# Designing a minibinder for a yeast lipoyl-binding domain

The target is the lipoyl-binding domain of the dihydrolipoyllysine-residue succinyltransferase component of the mitochondrial 2-oxoglutarate dehydrogenase complex from Saccharomyces cerevisiae.

Target sequence: STSIEVPPMAESLTEGSLKEYTKNVGDFIKEDELLATIETDKIDIEVNSPVSGTVTKLNFKPEDTVTVGEELAQVE

Starting binder: MRKRFRDMSREEKIALMKERVRKKDPEMGEKVGEFLERPEIFNTYEQSEIIQKILVRIADEEPEDYEDAREFLRENMEKVREKKRKAAEEAQ

The two are predicted to dock like this:
């Protein structure tokens, strides 16, 4: 399985909040398909899946604060 | 008068993005050029970092152009997806 983490954020960005996931547990996601959007003060960060597979875990809810390295989701 | 991002050619858009990032981070500025021409050579996390640096620069310096710049980057990435799809079809 693959752990999909909050990506490194560019300078001047410190943390964000989860805006939404595009998939539910049990859904298939393709490599490079949008999985989640993270909202920050300046920009929205789009997190794409690095692999194809089935989403088995979603660890956050909309508006939760997320930081670099935390697991957003698991894909198998 | 300053030309709006939406009225720029592709070459002008690339030059703008490259220069804005290069002003703050010369090494990353060079990656911007490579990314905009050949995004497929970067992995998912590298692509995210480059896009973030471009958009942060635009949001800070030219916020009225932010949405147009975001859309340009999304369209550029669609080329990556199309290229991958065609390669997968040819490999069959």
């Amino acid at each position: 399985s693959t752990s999909i983490e909050v990506p490194p954020m560019a300078e001047s960005l410190t943390e964000g909040s989860l805006k939404e996931y595009t998939k539910n547990v049990g859904d298939f996601i393709k490599e490079d398909e949008l999985l989640a959007t993270i909202e920050t003060d300046k920009i929205d960060i789009e997190v794409n899946s690095p692999v194809s597979g089935t989403v088995t875990k979603l660890n956050f809810k909309p508006e939760d604060t997320v930081t670099v390295g935390e697991e957003l989701a698991q894909v198998e | 008068m300053r030309k709006r991002f939406r009225d720029m050619s592709r070459e002008e858009k690339i030059a703008l993005m490259k220069e804005r990032v290069r002003k703050k981070d010369p090494e990353m500025g060079e990656k911007v050029g490579e990314f905009l021409e050949r995004p497929e050579i970067f992995n998912t996390y590298e692509q995210s970092e480059i896009i973030q640096k471009i958009l942060v620069r635009i949001a800070d310096e030219e916020p009225e152009d932010y949405e147009d710049a975001r859309e340009f980057l999304r369209e550029n990435m669609e080329k990556v997806r199309e290229k991958k799809r065609k390669a997968a079809e040819e490999a069959q």

Every structure and outcome here is a computational prediction, and none comes from an assay.

## Helix 3 and the target's loops

Step 1. How does predicted binding shift, if at all, with Q52I in the binder's helix 3?

Result: It shifts downward, so the starting design remains the current lead. Gln52 hydrogen-bonds to the backbone of the target's Pro8 and Ala10 while resting against Met9, Ile43 and Ile45. Isoleucine keeps the nonpolar contacts but cannot form those bonds, which probably explains the loss.

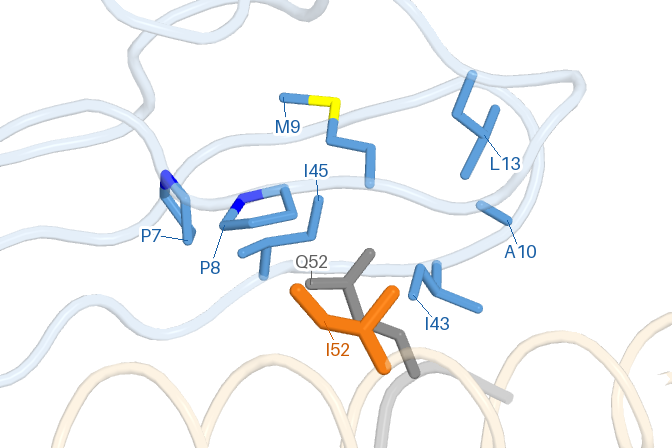
Q52I near the target's Pro8, Ala10, Ile43 and Ile45, with the old side chain gray, the new one orange and target residues blue. These views use one predicted model apiece and draw its polar contacts as dashes; the description keeps to bonds found in a majority of the models.

Step 2. Is A59Q, further along helix 3, favourable for predicted binding?

Result: Yes, favourable, and this variant becomes the current lead. Ala59 only grazes the target's Lys42 and Ile43. The longer glutamine lies against Lys42, apparently filling space that alanine leaves empty.

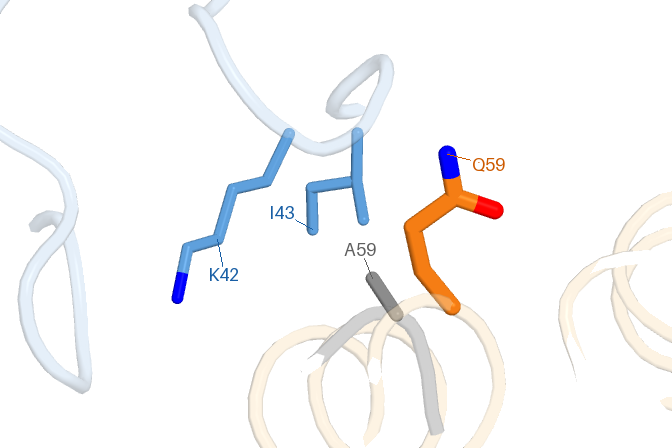
A59Q beside the target's Lys42 and Ile43.

Step 3. Does L55F/D60Y push predicted affinity up or down?

Result: Down, sharply, and the pair is dropped. In the current lead, Leu55 touches the target's Ile43 and Asp60 forms a salt bridge with its Lys42. The variant has no reliable placement on the target. Added bulk or the lost charge could be responsible.

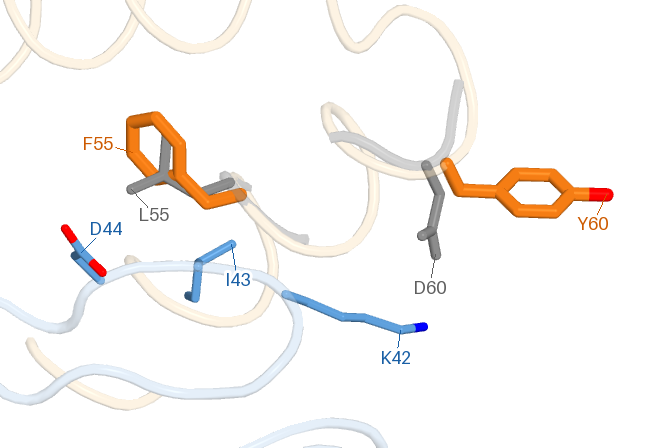
L55F/D60Y near the target's Lys42, Ile43 and Asp44, with the variant laid onto the earlier design's pose.

Step 4. How would Q52E change the modelled interaction?

Result: It would weaken it, so Gln52 stays. The binder adopts a different pose, with Glu52 hydrogen-bonded to the target's Ser12 instead of Pro8 and Ala10. Glutamate has nearly glutamine's shape but no amide hydrogens, which suggests that this site needs a hydrogen-bond donor.

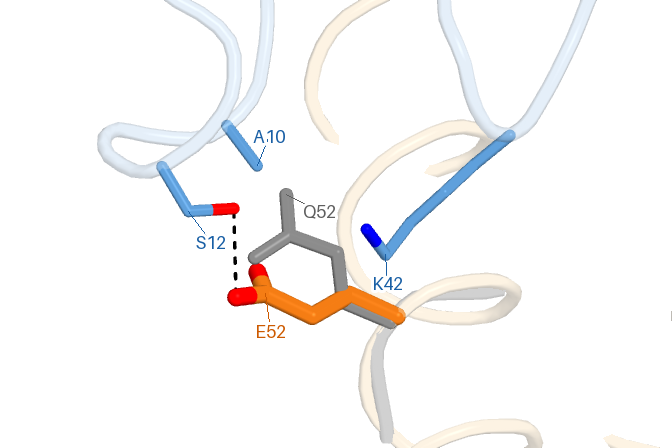
Q52E near the target's Ala10, Ser12 and Lys42, with the old binder laid onto the new pose.

## Helix 4 and the middle of helix 3

Step 5. True or false: with R81Q in helix 4, the binder is predicted to bind less well than the current lead.

Result: False; it is predicted to bind about as well, and Arg81 is retained. Both side chains rest against the target's Asp32, so the positive charge seems to add little in this design.

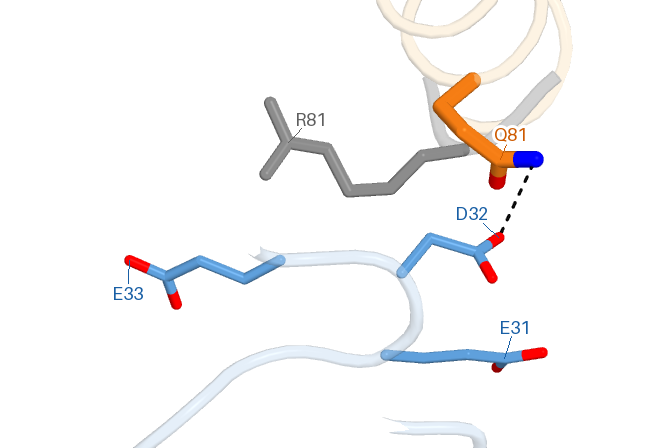
R81Q beside the target's Glu31, Asp32 and Glu33.

Step 6. Which way does computed binding shift with Q52R/K53E in helix 3?

Result: Steeply downward, leaving the current lead in place. The variant's position on the target is uncertain. It gives up the Gln52 amide and also reverses the charge of Lys53, which pairs with the target's Glu11. Either substitution could be damaging.

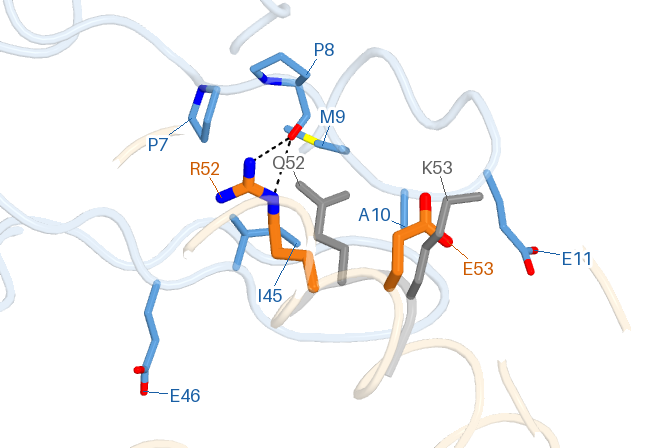
Q52R/K53E near the target's Pro8, Met9, Ala10 and Glu11.

Step 7. Is Q52Y a favourable change for predicted binding?

Result: No, strongly unfavourable, and it is discarded. No dependable pose emerges. Tyrosine can donate a hydrogen bond, but its large, rigid ring probably cannot match glutamine's fit between the target's Pro8–Ala10 loop and its Ile43 and Ile45.

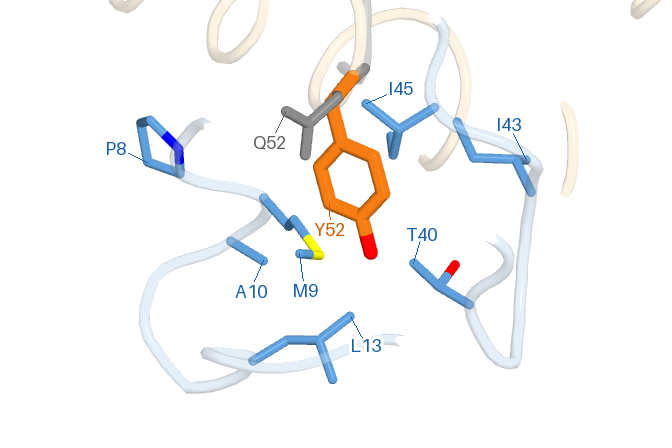
Q52Y among the target's Pro8, Met9, Ala10, Ile43 and Ile45.

Step 8. Does S48F/R57N, both in helix 3, move expected affinity up or down?

Result: Far down, so neither substitution is kept. Ser48 brushes the target's Pro7, Pro8 and Ile45, while Arg57 sits near the like-charged Lys42. Removing that repulsion should help, yet the variant finds no convincing pose. Crowding by Phe48 is a plausible but unproven cause.

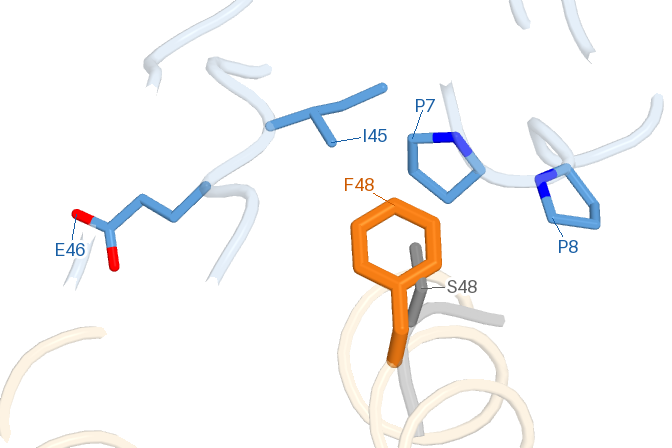
S48F near the target's Pro7, Pro8, Ile45 and Glu46.

## The target's acidic surface and neighbouring loops

Step 9. How would Q47R/R70Y, in helices 3 and 4, change the modelled interaction?

Result: It would strengthen it, and both substitutions enter the current lead. Gln47 has no consistent partner, whereas Arg47 forms a salt bridge with the target's Asp32. Tyr70 gives up arginine's salt bridge to the target's Asp44, but lies across Asp44 and Glu46 and hydrogen-bonds to the latter. The binder's Thr44 also gains contacts with Asp32, Asn48 and Pro50. The credit cannot be divided between the substitutions.

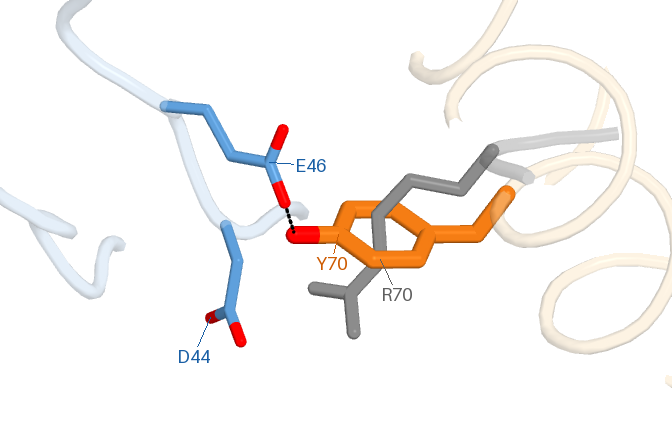
R70Y beside the target's Asp44 and Glu46.

Step 10. True or false: with T44Q/S48F/Q52L in helix 3, predicted binding falls below that of the current lead.

Result: True, far below, and the set is dropped. The variant cannot be placed with confidence. It replaces Thr44, which hydrogen-bonds to the target's Asp32, enlarges Ser48 and removes the Gln52 amide. That last loss could suffice, given step 1.

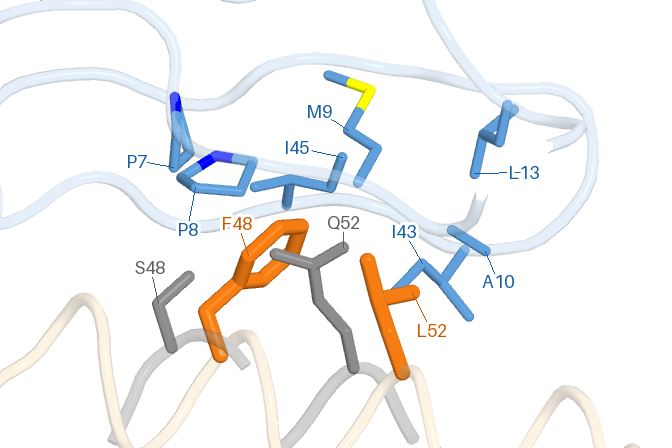
Q52L and S48F near the target's Pro7, Pro8, Ala10, Ile43 and Ile45.

Step 11. How does predicted binding shift with R38H/L55N/R74S, in a loop, helix 3 and helix 4 respectively?

Result: It shifts upward, making this variant the current lead. Arg74 only skims the target's Glu46, while the short Ser74 hydrogen-bonds to it. Asn55 preserves leucine's contact with the target's Ile43, and binder position 38 has no lasting contact before or after. The serine bond is an appealing explanation, but no variant isolates it.

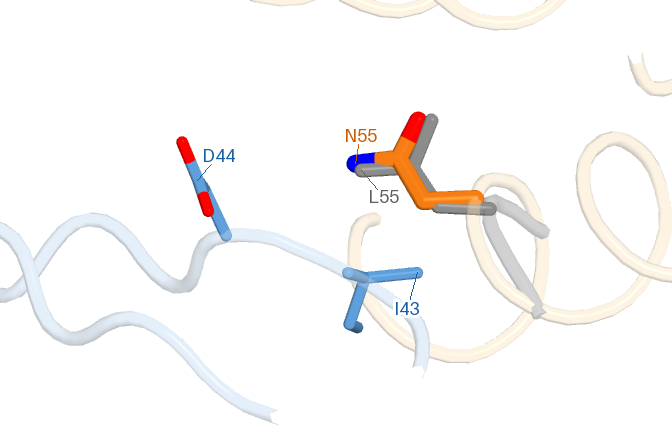
L55N beside the target's Ile43 and Asp44.

Step 12. Is E67A/S74R/R81Q, all in helix 4, favourable for computed binding?

Result: No, unfavourable, so the current lead stands. Restoring Arg74 loses the hydrogen bond to the target's Glu46. Gln81 still touches Asp32, but trades arginine's bonds to Asn48 and the Asp32 backbone for one to the Glu31 backbone. Position 67 stays out of regular contact. R81Q alone is neutral in step 5, which points toward position 74, although Arg81 has more to lose in this design.

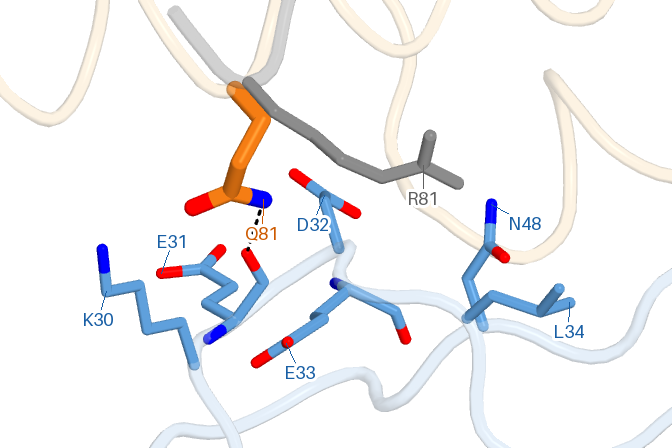
R81Q near the target's Glu31, Asp32 and Asn48.

Step 13. Does Q52W/V56F/R85E, spanning helices 3 and 4, push predicted affinity up or down?

Result: Down by a wide margin, and nothing carries forward. The variant has no trustworthy pose. Large rings replace Gln52 and Val56, which both lie against the target's Ile43, so crowding seems likely. Arg85 has only a glancing contact with the target's Lys30.

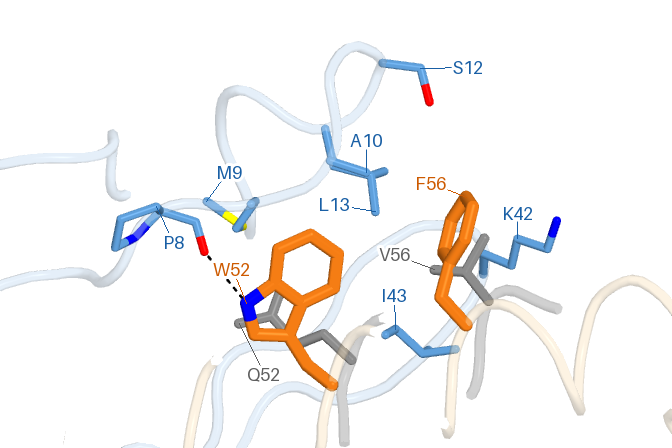
Q52W and V56F near the target's Pro8, Ala10, Lys42 and Ile43.

## Around the target's Asp32 and Lys42–Glu46

Step 14. How would R47K/R57Q/Y70R, across both helices, change the modelled interaction?

Result: It would weaken it greatly, and the set is discarded. Lys47 preserves the salt bridge to the target's Asp32, but Gln57 loses the one that Arg57 now makes with Glu11. Arg70 hardly reaches Glu46, giving up tyrosine's packing and hydrogen bond. Positions 57 and 70 are therefore the likelier causes.

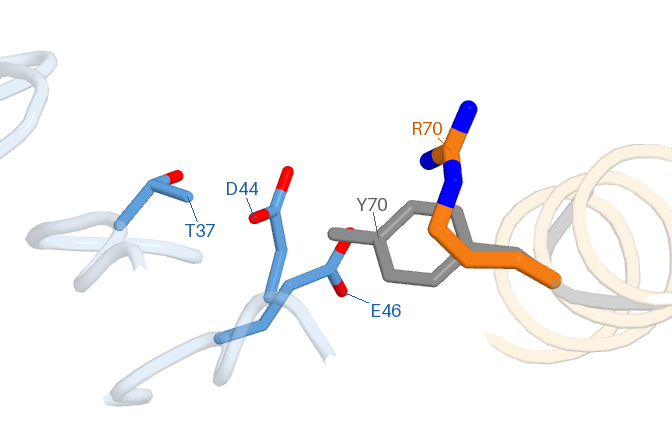
Y70R near the target's Thr37, Asp44 and Glu46.

Step 15. True or false: with T44R/K84A, in helices 3 and 4, the binder is expected to bind less well than the current lead.

Result: True, much less well by prediction, so Thr44 and Lys84 stay. The variant's placement is unresolved. Arginine may be too long for threonine's spot by the target's Asn48 and Pro50, and alanine cannot replace the salt bridges from Lys84 to Glu31 and Asp32.

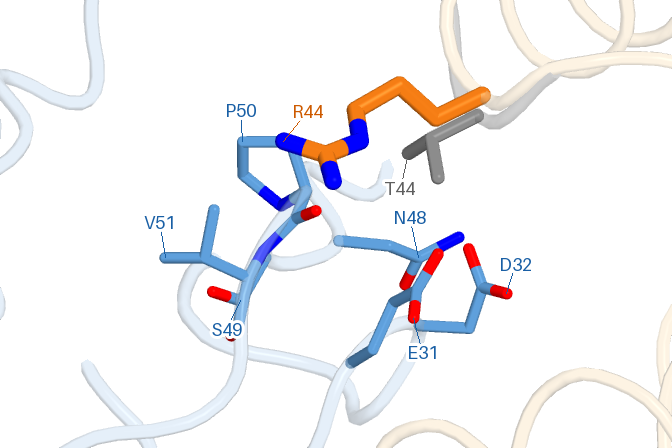
T44R near the target's Asp32, Asn48 and Pro50, with the variant laid onto the earlier design's pose.

Step 16. Which way does predicted binding shift with R47M/N55Q/Q59H in helix 3?

Result: Far downward, and the current lead is unchanged. Uncharged Met47 loses the salt bridge to the target's Asp32. His59 still touches Lys42 but lacks the hydrogen bond that Gln59 now makes to its backbone. Gln55 keeps the Ile43 contact and adds a bond to the Asp44 backbone, apparently too little to compensate.

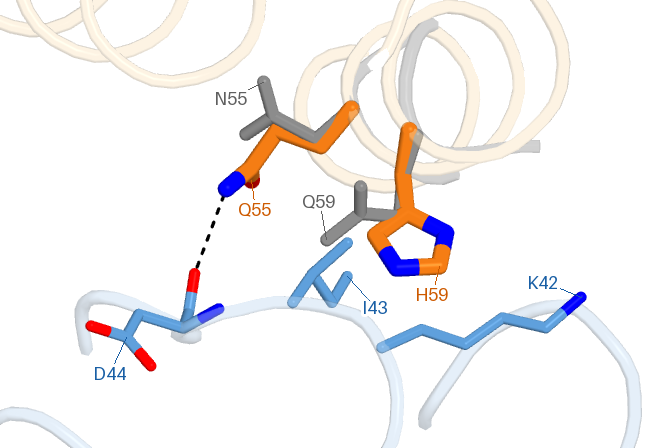
Q59H and N55Q beside the target's Lys42, Ile43 and Asp44.

Step 17. Is Y66I/Y70R in helix 4 favourable for computed binding?

Result: No, highly unfavourable, and both tyrosines stay. Tyr66 leans on the target's Ile43 and hydrogen-bonds to the Asp44 backbone, whereas Ile66 makes no sustained contact. Arg70 loses tyrosine's hold on Asp44 and Glu46. The binder's Asp60 and Ser74 also lose their links to Lys42 and Glu46, suggesting that the tyrosines help seat this whole region.

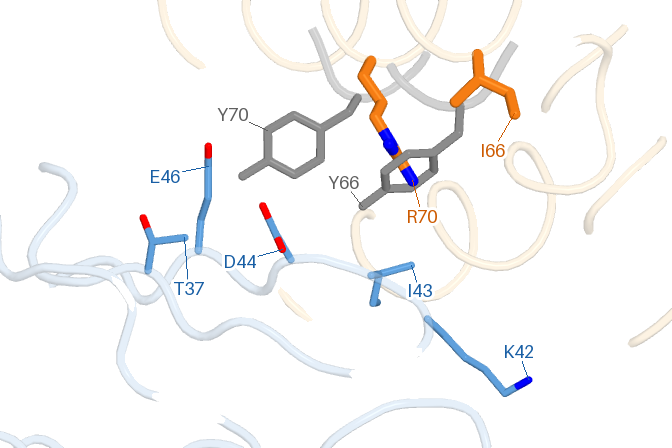
Y66I/Y70R near the target's Lys42, Ile43, Asp44 and Glu46.

## What this target wants from a binder

The best design comes from step 11 and carries R38H/Q47R/L55N/A59Q/R70Y/R74S. It is predicted to bind far better than the starting design, with a confidently modelled interface.

Final binder: MRKRFRDMSREEKIALMKERVRKKDPEMGEKVGEFLEHPEIFNTYERSEIIQKINVRIQDEEPEDYEDAYEFLSENMEKVREKKRKAAEEAQ

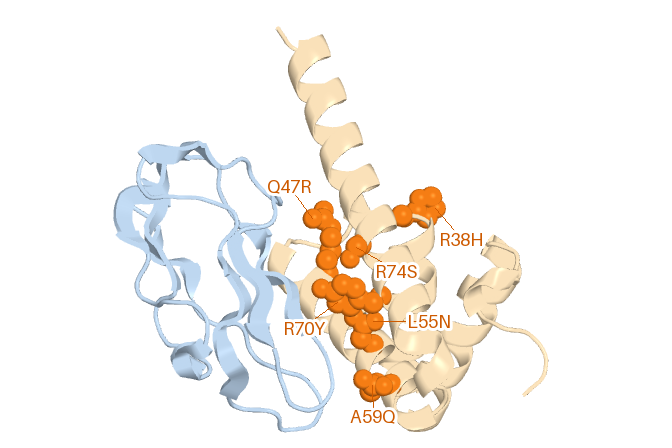
The whole final complex, with the target pale blue, the binder pale orange and side chains that differ from the start shown as orange spheres.

The predictions favour glutamine at binder position 52, where its amide bonds to the backbone of the target's Pro8 and Ala10. Around the target's Ile43 and Lys42, they favour modest side chains at 55 and 56, glutamine at 59 and a negative charge at 60. Along Asp44 and Glu46, they favour tyrosines at 66 and 70, which combine packing with hydrogen bonding, and a small hydroxyl side chain at 74.

Positive charges at binder positions 47 and 84 suit the target's Glu31 and Asp32, with a compact threonine at 44 nearby, and Arg57 complements Glu11. Position 81 appears more tolerant. Apart from those at 52, 59 and 81, these preferences rest on combined substitutions and are less certain.

The predictions argue against replacing Gln52, adding aromatic bulk at 48, 55 or 56, or removing salt bridges without a compensating contact. They also caution against choosing arginine merely because the target surface is acidic: at 70 and 74, the preferred designs use neutral side chains that hydrogen-bond to Glu46.